Engineer: The target is holo-[acyl-carrier-protein] synthase from Mycoplasmatota: MDSIGVDIVEFSRIKEMMNDKFIKRILSVKELELFNSFKSEKRKVEYLAGRFAAKEAYTKVYKKFNEKLNFTDVEVLKDEFGAPYIISKYHPEDEILVSISHSENYAVAMCIKK

The starting minibinder is: MSKEEIKEALEAVLAVLKAARISKHVSVEIPVSSDAKEVLAEFIERARRRGSDLEEQIELLEEMLEDLEKQ

Predicted structure:
């Protein structure tokens, strides 16, 4: 059965959870490099919220009942045009589509296996 | 027949996106048929390229629903 995963994350929730340990649990080394390049906390929160939402949406598509999934193993990167894409160590053969959007207060991510 | 399944899936996704307007924490899996999956994959491809504005993505999905109804 096919599905679409959707996750909505409020920026205030990310701010409450945000510390070095949480950030390193969510972001891979590549994602951390971009995160650390942002100068404003607002941009850092938006980035982290978007990545968190995208990885949560990803887990809905793959229904991991008995597996422990590390969010650092599901990378959300940007292509040459700035659009997000996923590289996952768990299903490297699958083509996964992702979108990330924001409003003033929250991030929304959608994920589907093509 | 599959038009109705596609419509229901698009409407379900639209409802979730509109819930984001009121800052609701939502994490959902929406089951979809193979035909609905193809249409939603097209939506996400277009959405990921449009940039990060939620309202533009809602507008895109509404346009796709309108186009479906005309077929």
């Amino acid at each position: 059965m096919d599905s679409i995963g959707v996750d909505i994350v409020e920026f205030s929730r990310i701010k409450e959870m945000m510390n070095d340990k949480f950030i390193k649990r969510i972001l891979s080394v590549k994602e951390l490099e971009l995160f650390n390049s942002f100068k404003s906390e607002k941009r850092k929160v938006e980035y982290l919220a978007g990545r968190f939402a995208a990885k949560e949406a990803y887990t809905k598509v793959y229904k991991k009942f008995n597996e422990k999934l590390n969010f650092t193993d599901v990378e959300v990167l940007k292509d040459e045009f700035g659009a997000p894409y996923i590289i996952s160590k768990y299903h490297p053969e699958d083509e996964i589509l992702v979108s990330i959007s924001h409003s003033e207060n929250y991030a929304v991510a959608m994920c589907i296996k093509k | 027949m599959s038009k109705e399944e596609i419509k229901e899936a698009l409407e379900a996704v639209l409802a979730v996106l509109k819930a984001a307007r009121i800052s609701k924490h939502v994490s959902v899996e929406i089951p979809v048929s193979s035909d609905a999956k193809e249409v939603l994959a097209e939506f996400i491809e277009r959405a990921r390229r449009r940039g990060s504005d939620l309202e533009e993505q809602i507008e895109l999905l509404e346009e796709m629903l309108e186009d479906l109804e005309k077929q």

Analyst: All structures and changes in binding here are computed, not measured.

Engineer: What does mutating binder valine 26 to leucine do? This strand residue pairs backbones with target Ile8 and packs against it.

Analyst: Predicted binding is essentially unchanged, so the starting design remains the reference. Leucine keeps both interactions, and its extra carbon apparently adds little.

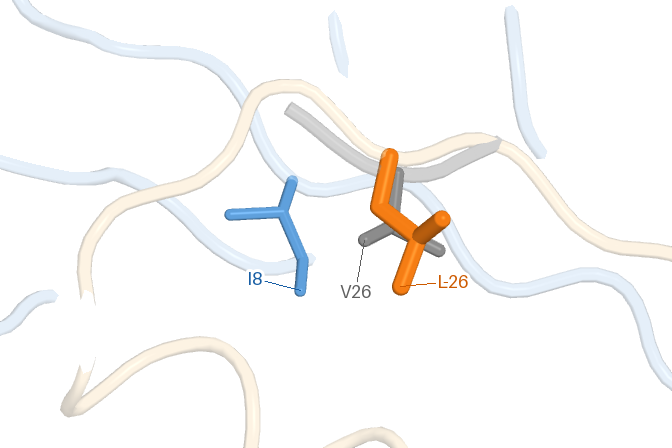
Valine 26 to leucine beside target Ile8, with the old side chain gray, the new orange and target residues blue. Dashes in these pictures mark polar contacts in a single prediction; some don't hold up in repeat predictions, and the text doesn't count them.

Engineer: What about isoleucine 30 to glutamate with lysine 37 to leucine? Ile30 pairs with and rests against target Ile4; helical Lys37 touches target Ile112 and salt-bridges to Asp2.

Analyst: Computed binding drops sharply, and no reliable bound arrangement emerges. Placing charge against a hydrophobic residue and removing a salt bridge could both contribute.

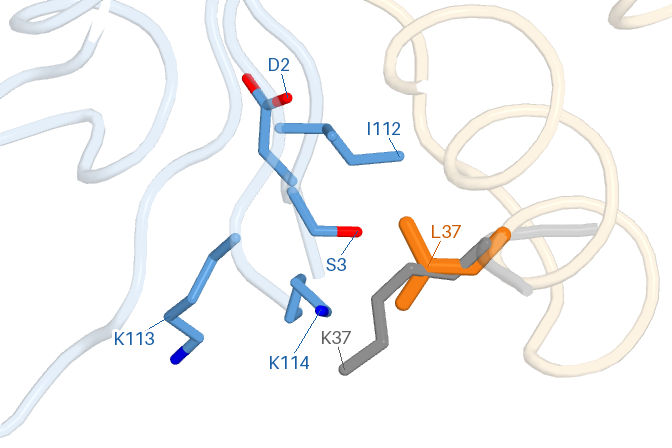
Lysine 37 to leucine near target Asp2 and Ile112.

Engineer: And serine 23 to arginine, where the first helix meets target Tyr106?

Analyst: Predicted affinity holds level. Arginine also leans on Tyr106, with no new partner for its charge.

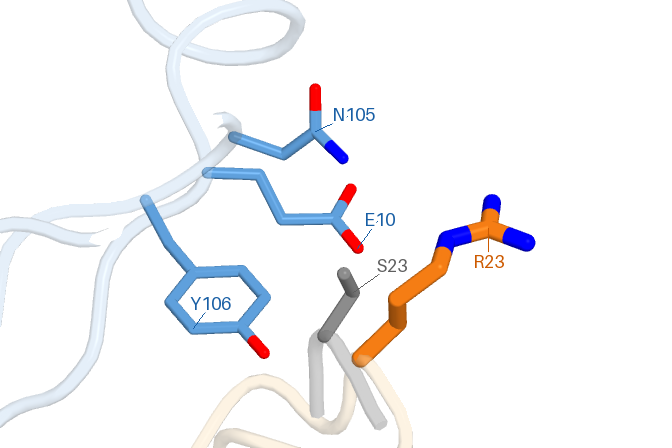
Serine 23 to arginine near target Glu10, Asn105 and Tyr106.

Engineer: Take isoleucine 22 to arginine plus serine 34 to leucine. These helix residues only graze target Tyr106 and Asp2, respectively.

Analyst: The variant performs like the reference in silico. Both replacements stay peripheral, which probably explains the tolerance.

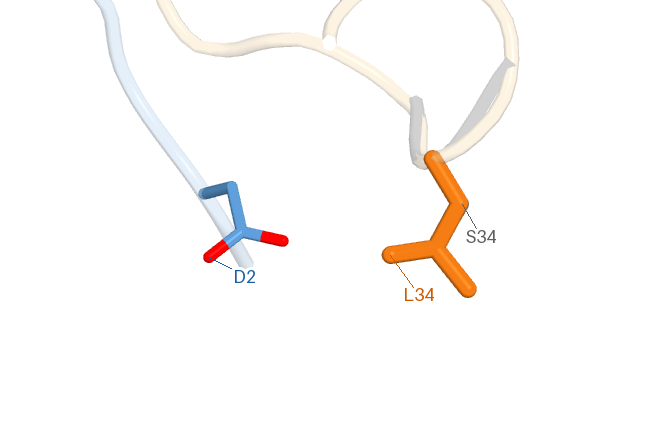
Serine 34 to leucine beside target Asp2.

Engineer: How about arginine 21 to lysine with glutamate 29 to glutamine? Helical Arg21 has a backbone-mediated hydrogen bond with target Tyr106. On the strand, Glu29 hydrogen-bonds to target Ser3 and salt-bridges to Lys63.

Analyst: Computed binding hardly moves. Lys21 preserves the Tyr106 bond, while Gln29 hydrogen-bonds to the target backbone at Lys60 and Tyr62. The salt bridge appears replaceable.

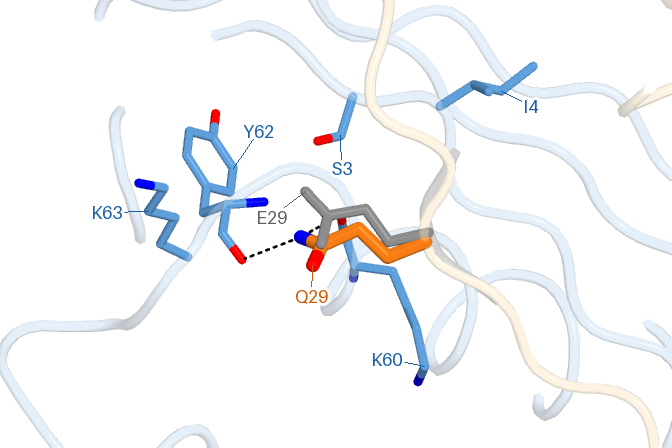
Glutamate 29 to glutamine near target Ser3, Lys60, Tyr62 and Lys63.

Engineer: Suppose we change glutamate 29 to tryptophan and arginine 48 to proline. Glu29 has those Ser3 and Lys63 contacts; Arg48, in the second helix, salt-bridges to target Asp79 and hydrogen-bonds to the Pro84 backbone.

Analyst: Predicted binding is weaker. Trp29 lies against target Ser3, Lys60 and Lys63, and Pro48 against Ala83 and Pro84, but the polar bonds are gone. Proline may also strain the helix, though neither mutation is isolated.

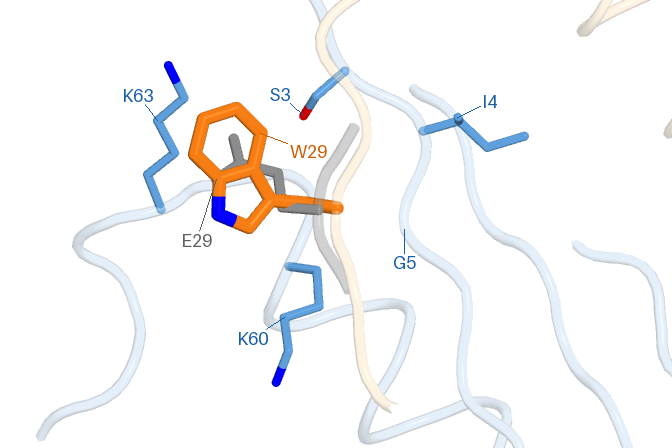
Glutamate 29 to tryptophan near target Ser3, Lys60 and Lys63.

Engineer: What of arginine 21 to isoleucine with arginine 48 to phenylalanine? The originals bond to target Tyr106 and to Asp79 and Pro84, respectively.

Analyst: This pair underperforms in silico. Ile21 makes no lasting contact, and Phe48 shifts toward target Phe81, Gly82 and Ala83. Both variants lacking Arg48 suffer, suggesting its polar bonds matter, although each carries another mutation.

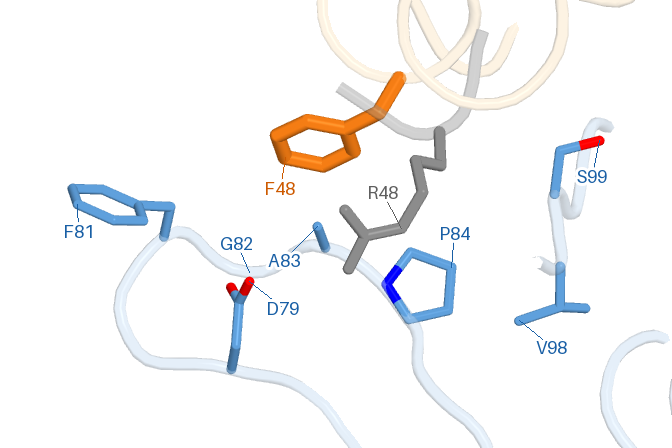
Arginine 48 to phenylalanine near target Asp79, Phe81, Gly82, Ala83 and Pro84.

Engineer: Consider glutamate 29 to alanine with leucine 54 to valine. Glu29 engages target Ser3 and Lys63; Leu54, in the third helix, touches target Val108 and shares a backbone hydrogen bond with His102.

Analyst: Computed binding goes up, and this becomes the reference. Ala29 touches target Lys60, while Val54 keeps leucine's interactions and adds packing against Ser101 and His102. Shorter side chains may let the surfaces settle closer, but the credit cannot be divided.

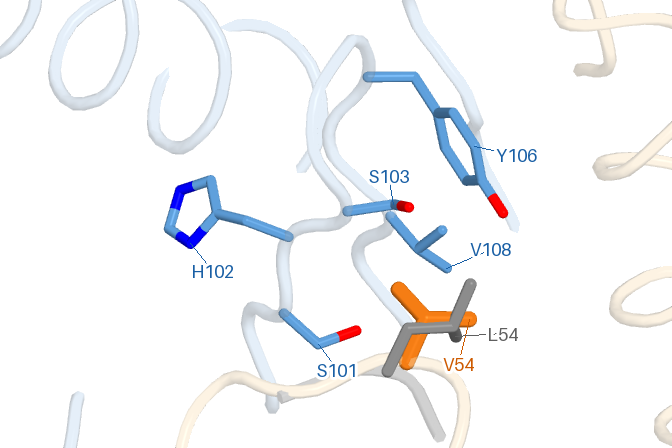
Leucine 54 to valine near target Ser101, His102 and Val108.

Engineer: On this background, what does valine 26 to leucine do at target Ile8?

Analyst: Again, predicted affinity is about the same. Backbone pairing and packing persist, so the added bulk seems to offer nothing.

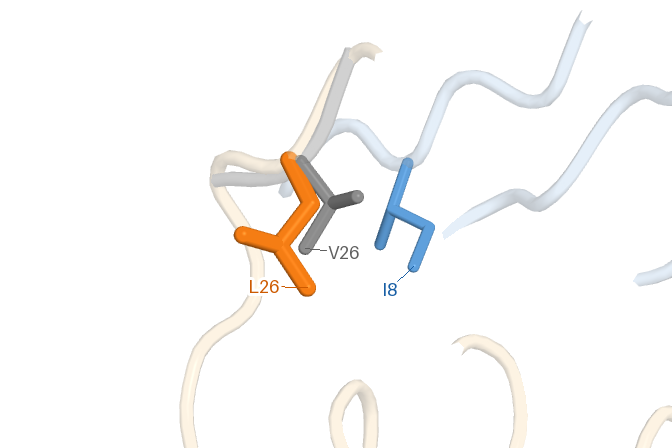
Valine 26 to leucine next to target Ile8.

Engineer: And serine 52 to aspartate with aspartate 53 to threonine? In this loop, Ser52 bonds backbone to backbone with target His102, while Asp53 just brushes Ser101 and His102.

Analyst: There is no clear change in computed binding. Asp52 has a backbone-mediated bond with target Ser101 instead, perhaps an even trade, and Thr53 stays marginal.

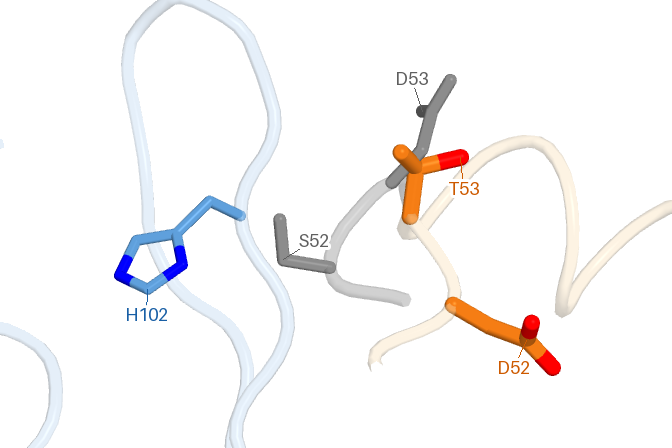
Serine 52 to aspartate and aspartate 53 to threonine near target His102, with the old binder overlaid on the new pose.

Engineer: What about lysine 24 to glycine? This loop residue rests against target Glu10 and Tyr106.

Analyst: Predicted binding stays level. Glycine forms backbone hydrogen bonds with target Val9 and Glu10, possibly offsetting the lost packing.

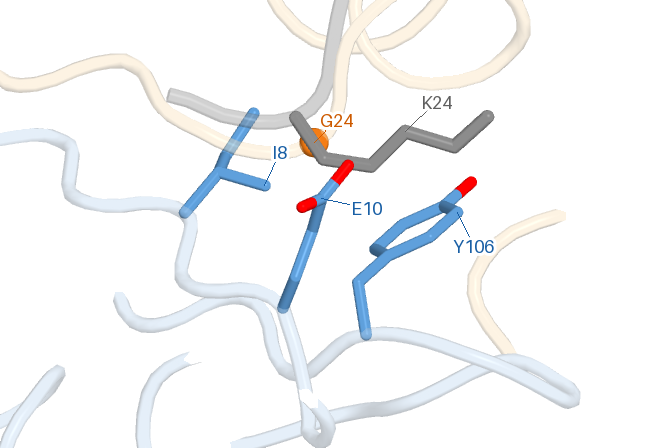
Lysine 24 to glycine near target Ile8, Glu10 and Tyr106.

Engineer: Take alanine 29 to proline with lysine 37 to glutamine. Ala29 touches target Lys60; Lys37 meets Ile112 and pairs its charge with Asp2.

Analyst: Together they are predicted to impair binding. Pro29 still touches Lys60, and Gln37 keeps Ile112 and bonds to the target's Lys113 backbone, but the salt bridge disappears. That loss, or proline's poor fit in a strand, could be responsible.

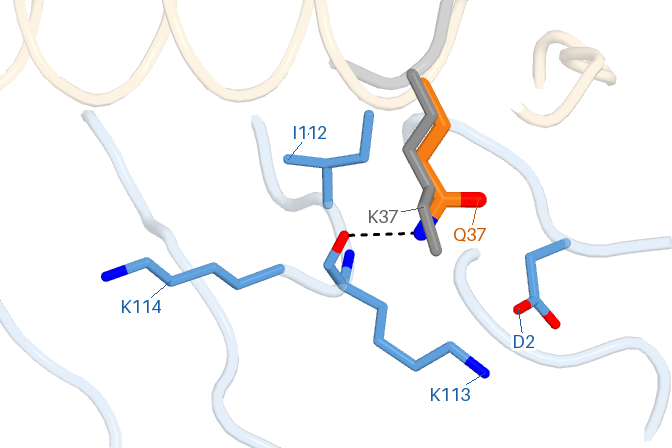
Lysine 37 to glutamine near target Asp2, Ile112 and Lys113.

Engineer: How does valine 26 to leucine fare alongside phenylalanine 43 to arginine? Val26 contacts target Ile8, and helical Phe43 contacts Met110.

Analyst: Predicted affinity is far lower. Leu26 retains its contacts, but Arg43 finds no stable partner. Since leucine alone is neutral on this reference, the likely cause is replacing a hydrophobic ring with a charge, which may also disturb the binder's core.

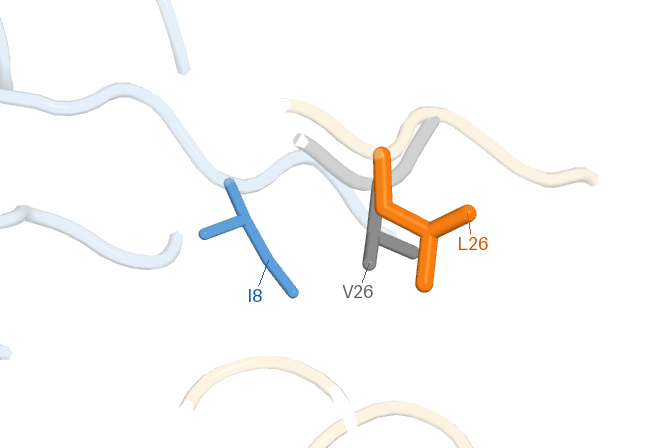
Valine 26 to leucine against target Ile8.

Engineer: What happens with valine 26 to alanine, at that same Ile8 contact?

Analyst: It outperforms in silico and becomes the reference. Alanine keeps the pairing and packing. Binder His25 now hydrogen-bonds to the target's Ile8 backbone, and binder Lys24 and Val54 reach target Asn105 and Ser103, respectively. The smaller side chain plausibly lets this region sit closer.

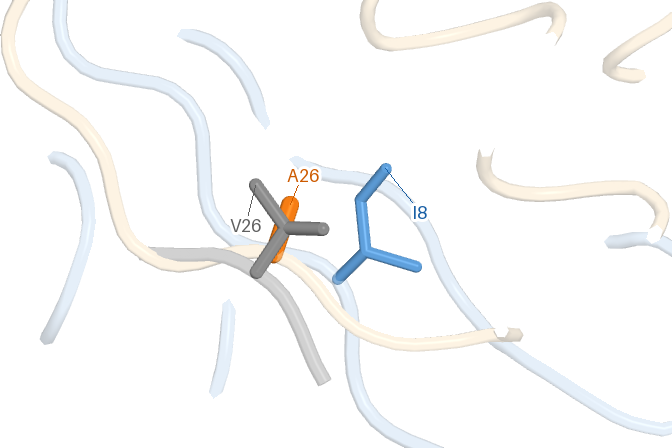
Valine 26 to alanine beside target Ile8.

Engineer: And histidine 25 to glycine, at the loop position bonding to the target's Ile8 backbone?

Analyst: Computed binding goes down. Glycine only skims target Ile8 and Glu10, the hydrogen bond vanishes, and binder Lys24 loses target Asn105 and Tyr106. Histidine probably helps hold the loop in place.

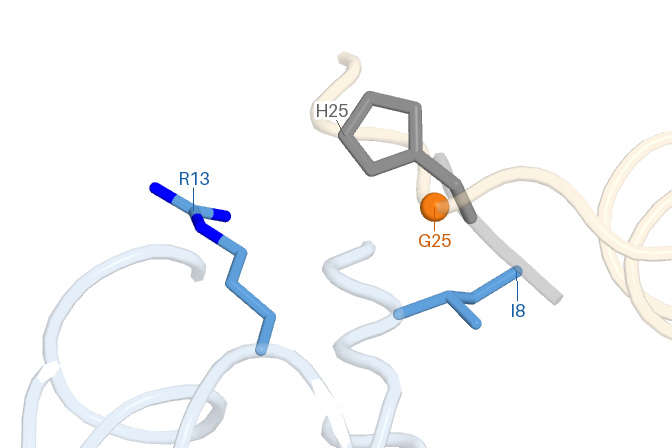
Histidine 25 to glycine near target Ile8 and Arg13.

Engineer: What about alanine 26 to leucine with isoleucine 44 to valine? Ala26 meets target Ile8; helical Ile44 nestles among target Ile4, Leu97, Val98, Met110, Cys111 and Ile112.

Analyst: Predicted binding is weaker. Leu26 keeps Ile8, but binder His25 loses its bond there, and Val44 no longer reaches target Ile4, Met110 or Cys111. Both may contribute: leucine seems to undo alanine's advantage, and valine underfills the hydrophobic patch.

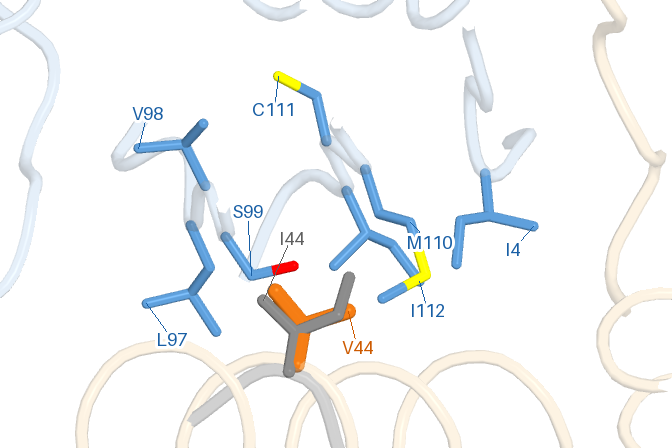
Isoleucine 44 to valine near target Ile4, Leu97, Val98, Met110, Cys111 and Ile112.

Engineer: Which design comes out best overall?

Analyst: The one carrying valine 26 to alanine, glutamate 29 to alanine and leucine 54 to valine, with far stronger predicted binding than the start: MSKEEIKEALEAVLAVLKAARISKHASVAIPVSSDAKEVLAEFIERARRRGSDVEEQIELLEEMLEDLEKQ

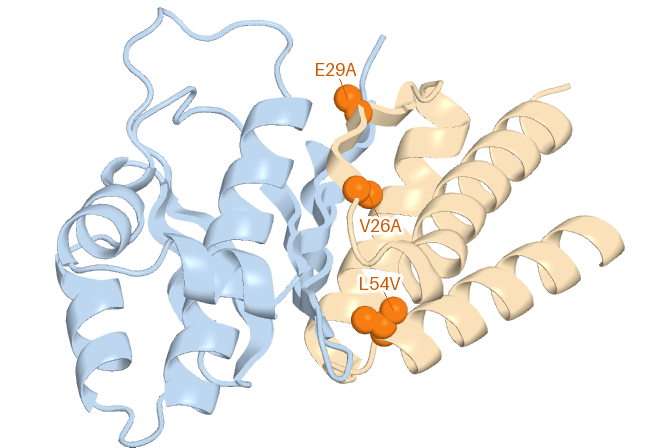
The final complex, with the target pale blue, the binder pale orange and side chains differing from the start as orange spheres.

Engineer: So what does this target want from a binder?

Analyst: The predictions favor a strand whose backbone pairs with target Ile8, Val6 and Ile4 through binder positions 26, 28 and 30. They prefer alanine at 26, His25 beside it, and Ala29 combined with Val54. Hydrophobic Ile30, Phe43 and Ile44 cover the target's nonpolar patch around Ile4 and Met110, while Lys37 and Arg48 supply positive charges for target Asp2 and Asp79. Support for keeping these hydrophobic and charged residues comes from paired mutations, so it is less certain.

Binder positions 22, 23, 24, 34, 52 and 53 tolerate the substitutions tried. The predictions argue against charge at 30 or 43, glycine at 25, shrinking 44, losing either salt bridge and, tentatively, proline at 29 or 48.